# A nanobody interface with a DUF2141 domain-containing protein

The binder covers a surface built mostly from loops, with a few strand residues among them, on a DUF2141 domain-containing protein from Alteromonadales. The target sequence may represent one domain of that protein.

Target: MNKLQGLMFASMTLMATAAVADEGHELTVVVTGVSSAEGNIRAVLCQEDEQFPNVCEIRQVVPAAEGTVKIVFPDIPAGEYAFAAFHDANDDQRLNFSQNGMPAEGLIFSQDAMGRMGPPNFQDSAFELTDDQRILAAARYFE

Starting nanobody (VHH): QVQLQESGGGLVQAGGSLRLSCAASGNTSSTGYMGWYRQAPGKEREFVAAIFGDLGTGYADSVKGRFTISRDNAKNTVYLQMNSLKPEDTAVYYCASGFGRYWGQGTQVTVSS

In silico complex, binder last:
Amino acid sequence: MNKLQGLMFASMTLMATAAVADEGHELTVVVTGVSSAEGNIRAVLCQEDEQFPNVCEIRQVVPAAEGTVKIVFPDIPAGEYAFAAFHDANDDQRLNFSQNGMPAEGLIFSQDAMGRMGPPNFQDSAFELTDDQRILAAARYFE
Amino acid sequence: QVQLQESGGGLVQAGGSLRLSCAASGNTSSTGYMGWYRQAPGKEREFVAAIFGDLGTGYADSVKGRFTISRDNAKNTVYLQMNSLKPEDTAVYYCASGFGRYWGQGTQVTVSS
């Protein structure tokens, strides 16, 4: 008994689920108020499930310039992020501290989020990346 | 409110080593900055070392090359490895978070000659 079932063709829609990690946007962080062109700006871009600003996978280093510095992160998936950076003026690849224990170098956070009790948490600094995007962040110097 | 608990102090001979620990518990929103300070008898409290996430570490000139600060993020614990200790390192060592807004009780380090 040979019965052809109406094979449907394929309803197959192959839904190509684009992997989120395969679509990326360009984030430009425009850092303002940089005090000198000495050294570099060393930056991280952190996701919520990372330990902001301690352990973040995405990093950039760019030469410092007095006034304004642009930092470009290519190919960043859409999502929620926090940005942190410091002005490494003596180019020793370390955030230096003054003899009173305060940072001796400029600090930069997205949302200009530096708080009274120390560095901001992720939520204070968080912004949403949904397309190619520019954000502003001001450098802050402690003395 | 964050709570900071130091441990690891004690008596050691000059040239020796100690490792201090500072465990943070409670509200750890201030622990993105953690530092070590010390106060010797008759002196003002002075900065020793600090860690600020992946962005860096810093040291007072008097301890550079001898002391190392490190962090175990999973435990919210900061360490101070103190090598080549000198009598001048004798002090109460304090852990701090929040740029010095929150403090532990301190642990005594005594370096004998």

Numbering is sequential along each chain and follows no antibody scheme. Nothing here is measured: the structures are predicted, and each effect on binding reflects a model's assessment of the interface. Every variant is made from and compared with the template, the best design so far.

At the start, binder F52 in CDR2 rests against target L95, F97, L107 and P119, while binder F99 in CDR3 meets target M102, M114, M117, G118 and F142. Binder Y33 in CDR1 hydrogen-bonds to the backbone of target G101.

## Contacts across the CDRs

G32S, in CDR1, leaves predicted affinity about unchanged. The glycine grazes target P119, and the serine adds only glancing contacts with target F52, P53 and N54. The mutation is not kept.

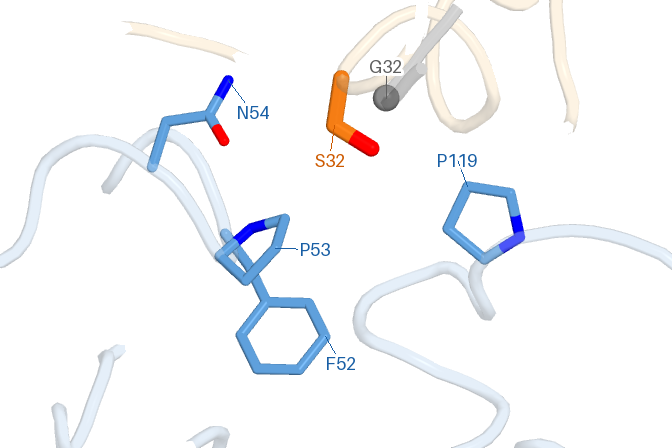
G32S near target F52, P53, N54 and P119, with the old side chain gray, the new one orange and target residues blue. These views use one predicted model apiece and draw its polar contacts as dashes; the text counts only contacts that most of the models share.

L55I/F99V ranks lower than the template. In CDR2, I55 trades a faint contact with target L95 for packing against F86, while V99 retains only target M102. Valine is probably too short to span this methionine-rich patch, although the two mutations are not separated.

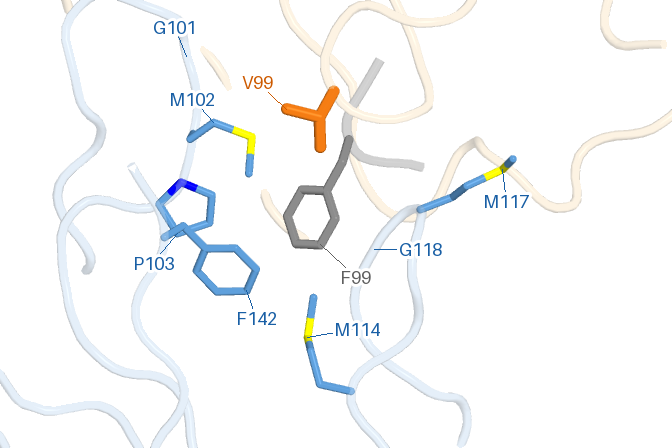
F99V among target M102, M114, M117, G118 and F142.

With F52W/R101L, predicted affinity is lower. Tryptophan keeps the phenylalanine's partners and adds target P103 and M114. In CDR3, leucine gives up the arginine's hydrogen bond to the target R116 backbone and its packing against R116 and M117. Either that loss or an awkward fit of the larger ring could be responsible.

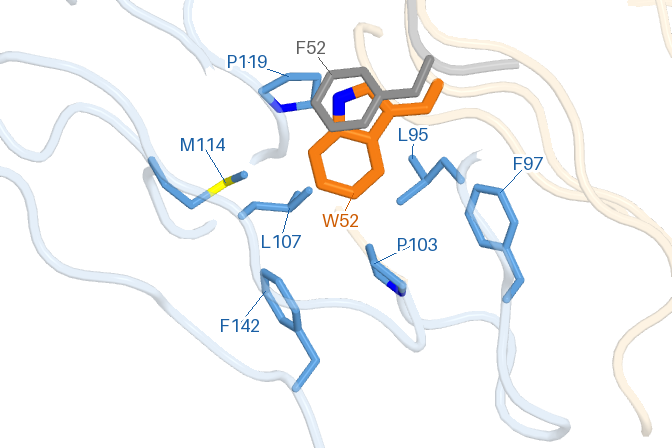
F52W beside target L95, F97, P103, L107, M114 and P119.

G56I/G98Y is less likely to bind, by the model. Binder G56 has no stable partner in the template, and G98 only brushes target M117. The variant cannot be placed reliably, so its contacts are unknown; one or both loops may need glycine's small size or flexibility.

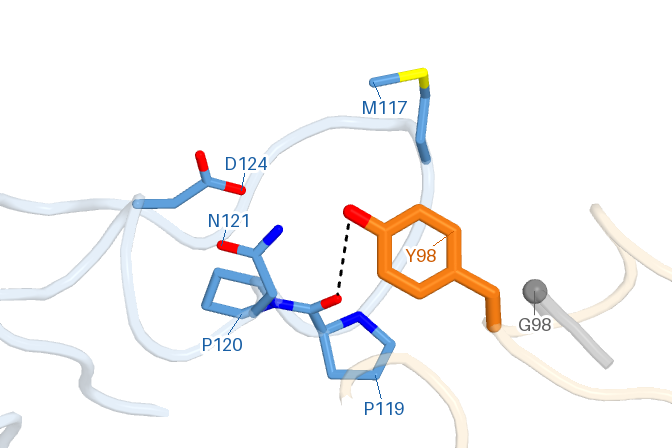
G98Y with target M117, P119, P120, N121 and D124.

D54Q/R101E ranks about level with the template. Binder position 54 exchanges packing against target N54 for a backbone hydrogen bond to it. E101 turns a like-charge encounter with target R116 into a salt bridge but loses the arginine's hydrogen bond and packing. These effects may cancel, and the starting design remains the template.

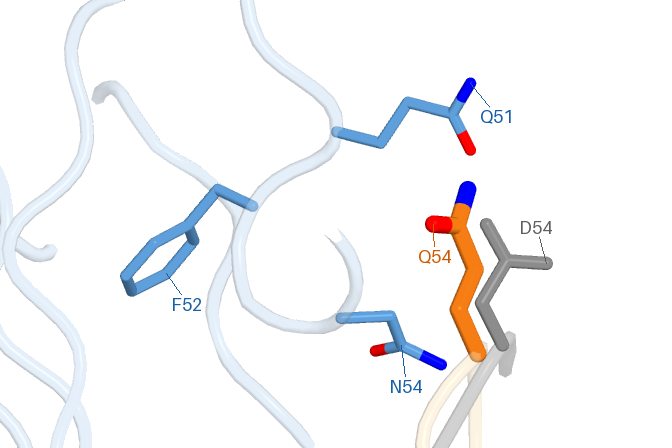
D54Q near target Q51, F52 and N54, with the old binder laid onto the new pose.

## Along the target loop from Q99 to M102

Predicted affinity is higher for G32S/G100H. Position 32 still only grazes target P119. In CDR3, where glycine has no lasting contact, H100 hydrogen-bonds to the backbone of target N100 and lies against M102. Since G32S alone makes little difference, the gain probably comes from histidine, whose ring offers both a polar edge and a flat packing face. Both mutations enter the template.

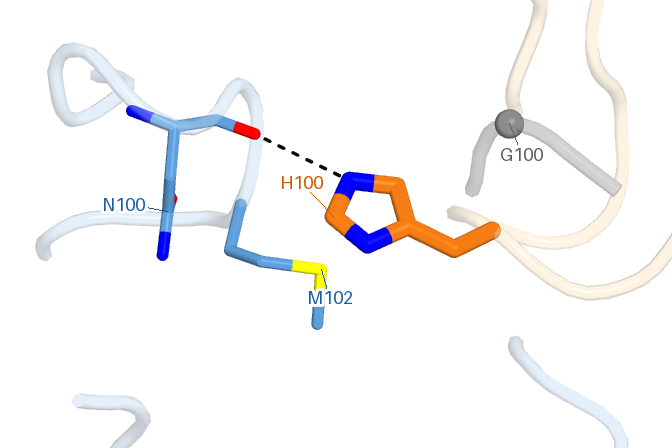
G100H beside target N100 and M102.

Y59Q, in CDR2, is about as likely to bind as the template, by the model, and is not retained. The backbone hydrogen bond from this position to target Q99 disappears without replacement, which suggests that it contributes little.

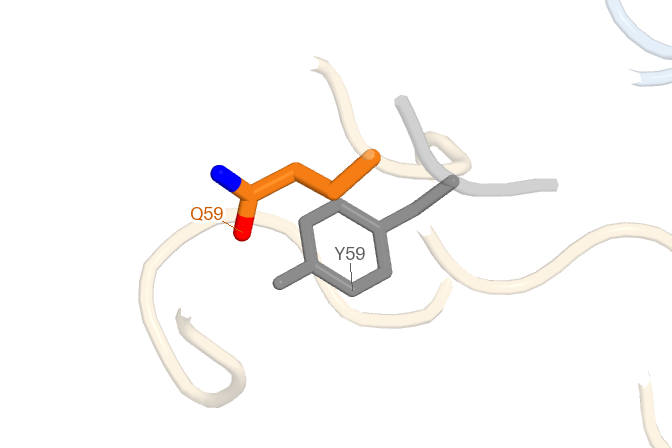
Y59Q, with no target residue close enough to be drawn.

## The nonpolar patches under CDR2 and CDR3

L55F ranks higher and joins the template. Leucine contacts target F86 and L95 and makes a main-chain hydrogen bond with L95. Phenylalanine preserves all of this and also reaches target V44, A84, A85 and L107. The ring appears to fill a hydrophobic recess over the strands that leucine occupies only partly. Nearby, binder D54 gains a salt bridge with target R59.

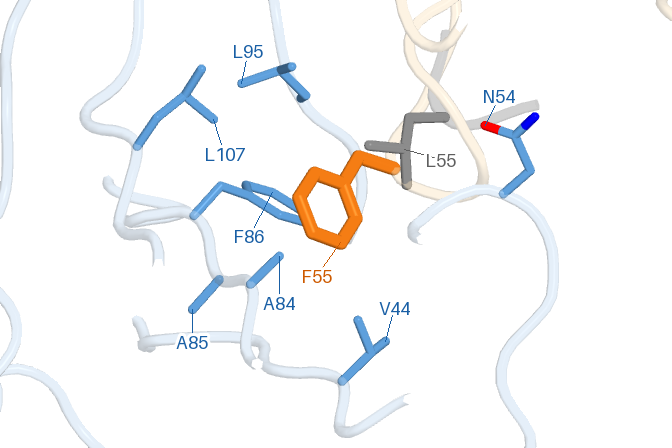
L55F among target V44, A84, A85, F86, L95 and L107.

For G56I/F99V, predicted affinity is far lower. In the template, G56 lightly touches target R94, L95 and F97, and F99 sits against target M102, P103, M114, G118 and P119. No dependable complex emerges for the variant. Crowding at 56 and lost packing at 99 are both plausible, but neither is isolated.

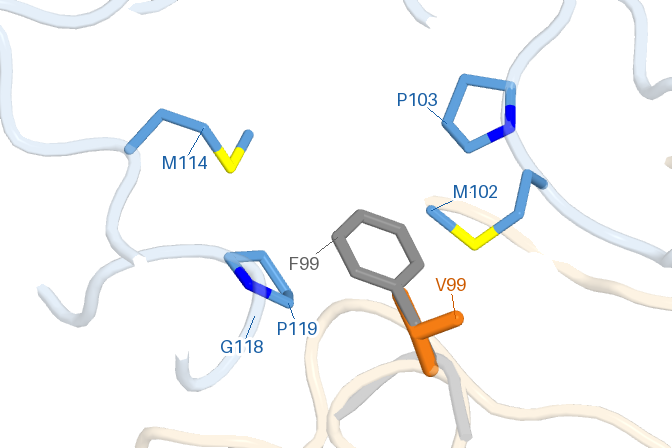
F99V near target M102, P103, M114, G118 and P119, with the variant laid onto the earlier design's pose.

The model finds F55M/R101E less likely to bind. Methionine touches target P53 and L95 but loses the strand contacts and the main-chain hydrogen bond, while position 101 meets target M117 with either side chain. This points, without proof, to a flexible chain being a poor substitute for the ring at 55.

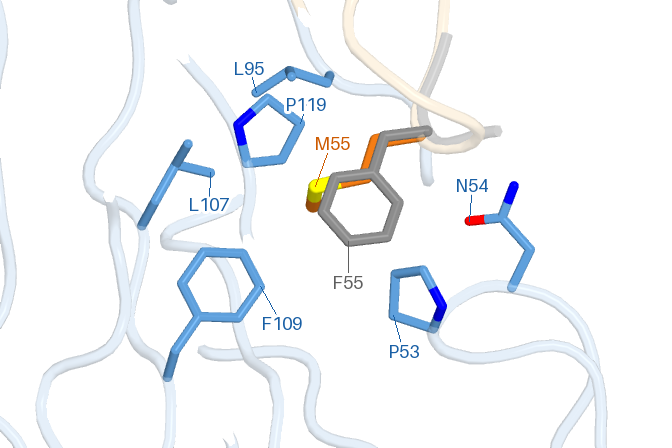
F55M near target P53, L95, L107 and F109, with the old binder laid onto the new pose.

## Around target P53, F97 and P119

G53H, in CDR2, lowers predicted affinity. Glycine skims target P53 and N54, whereas histidine leans on target P119. CDR1 also rearranges: binder S32 moves from target P53 to P119, S30 gains target M117, and S29 and Y33 lose target N121 and F97, respectively. Making room for a side chain at 53 may displace better contacts.

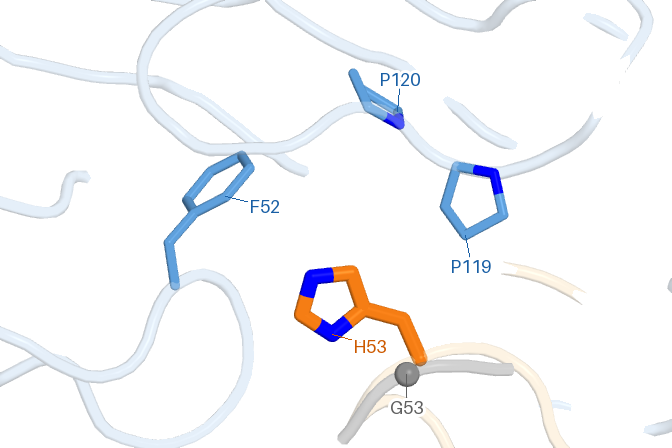
G53H near target F52, P119 and P120, with the old binder laid onto the new pose.

F52S/Y102E ranks far lower. Binder F52 spans target L95, F97, L107, F109 and P119, of which serine keeps only F97. Position 102 has no consistent partner before or after, so removal of the ring from this nonpolar surface is the likelier cause.

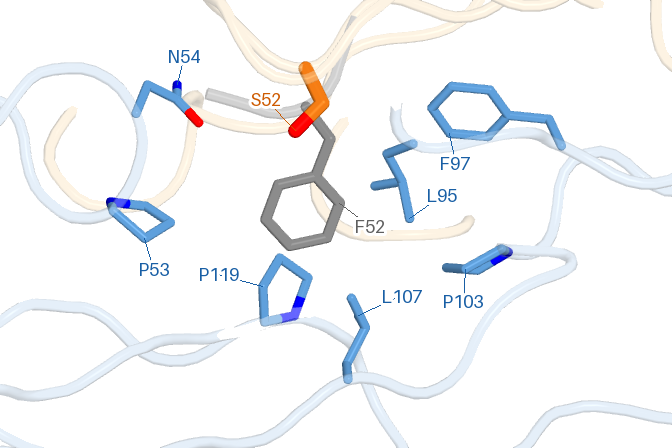
F52S with target L95, F97, P103, L107 and P119.

Predicted affinity is lower with G53T/D54N. Threonine, like glycine, only brushes target P53. The new asparagine keeps the main-chain hydrogen bond with target N54 but loses the packing there and the salt bridge to target R59. Binder S29 and S32 lose target N121 and P53, as with G53H, so added bulk at 53 may again be at fault.

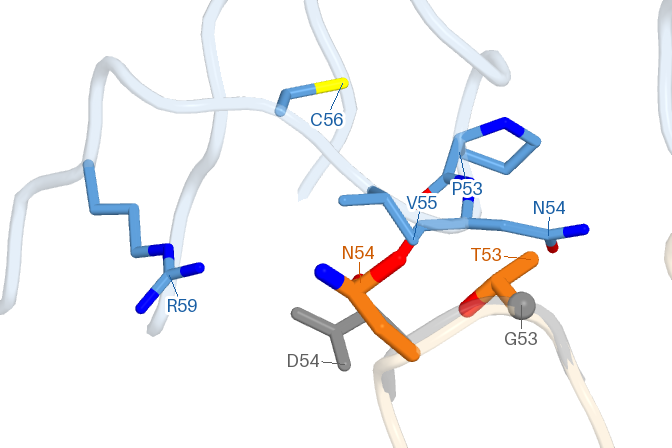
G53T/D54N beside target P53, N54, V55, C56 and R59.

S32Y/A50W is far less likely to bind, by the model. The template's small S32 and A50 fit against target P53 and F97, respectively. The variant has no trustworthy placement, perhaps because one or both sites lack room for a large aromatic ring.

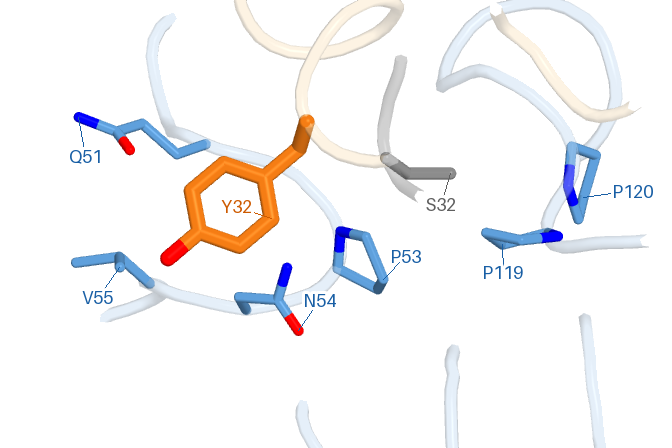
S32Y near target Q51, P53, N54 and P119.

F99H gives a far lower predicted affinity. Phenylalanine lies against target M102, P103, M114, G118 and P119, but with histidine the model cannot settle on a complex. As the only change, the smaller, more polar ring seems poorly suited to this hydrophobic patch.

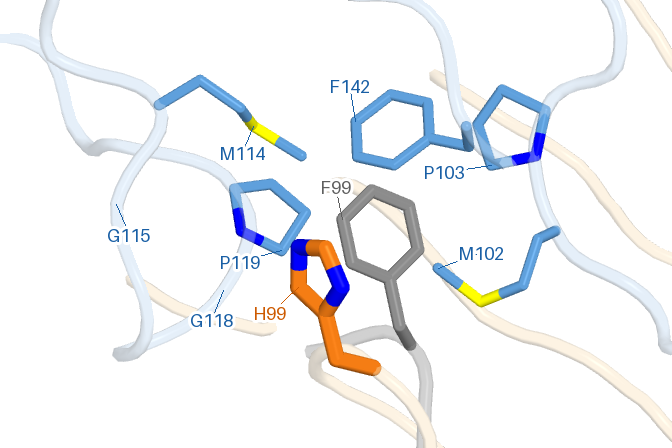
F99H among target M102, P103, M114, G118, P119 and F142.

S32A/D54G ranks higher and becomes the template. Alanine keeps serine's contact with target P53. Glycine gives up the packing and hydrogen bond with target N54 and the salt bridge to R59, only grazing P53 and N54, while binder framework residue N73 gains packing against target N54. The direct contacts do not explain the gain. Glycine may relax the CDR2 turn and let the framework approach, though alanine could also contribute.

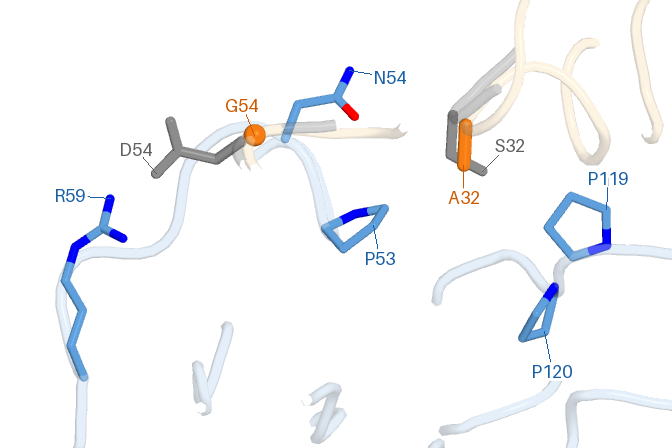
S32A/D54G near target P53, N54, R59, P119 and P120.

With Y33M/F99H, predicted affinity is far lower. Methionine keeps target F97 and reaches P103 and P119, but loses the tyrosine's packing and hydrogen bond at target G101. H99 retains its predecessor's partners except target P103, and binder H100 loses its bond to target N100. Given the result for F99H alone, polarity at 99 could be enough to explain the drop, which leaves the effect of Y33M uncertain.

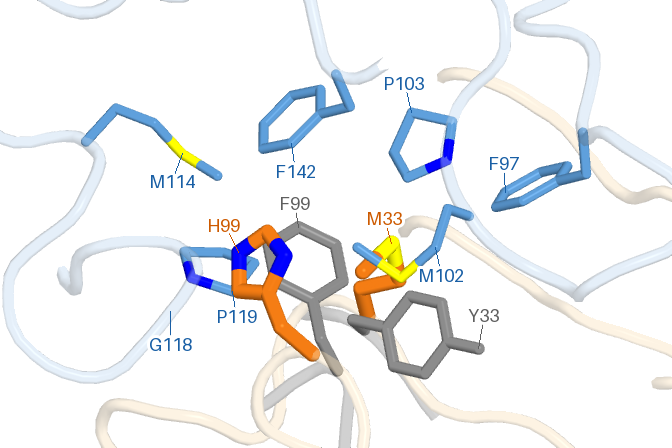
Y33M/F99H among target F97, M102, P103, M114, P119 and F142.

## The interface as a whole

The best design carries G32A/D54G/L55F/G100H relative to the start. It ranks far higher than the starting nanobody, and its interface is predicted with confidence.

Final design: QVQLQESGGGLVQAGGSLRLSCAASGNTSSTAYMGWYRQAPGKEREFVAAIFGGFGTGYADSVKGRFTISRDNAKNTVYLQMNSLKPEDTAVYYCASGFHRYWGQGTQVTVSS

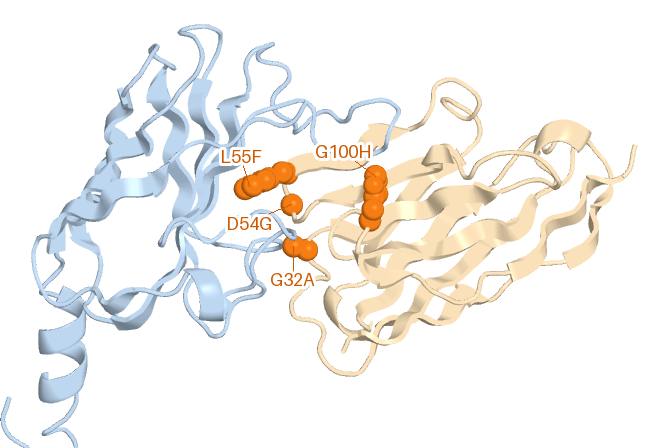
The final complex, with the target pale blue, the binder pale orange and side chains that differ from the start as orange spheres.

The predictions favor a binder anchored by phenylalanines: F55 over target V44, A84, A85 and F86; F52 across target L95, F97, L107 and F109; and F99 against target M102, P103, M114 and F142. Around them, Y33 and H100 combine ring packing with hydrogen bonds to the target backbone at G101 and N100. Small residues suit binder positions 32, 50, 53, 54, 56 and 98, although most of that evidence comes from paired mutations.

Salt bridges to target R116 or R59 show no clear predicted benefit. The changes to avoid, by the model, are smaller or more polar replacements for the phenylalanines and bulky side chains where the binder has glycine or alanine close to the target.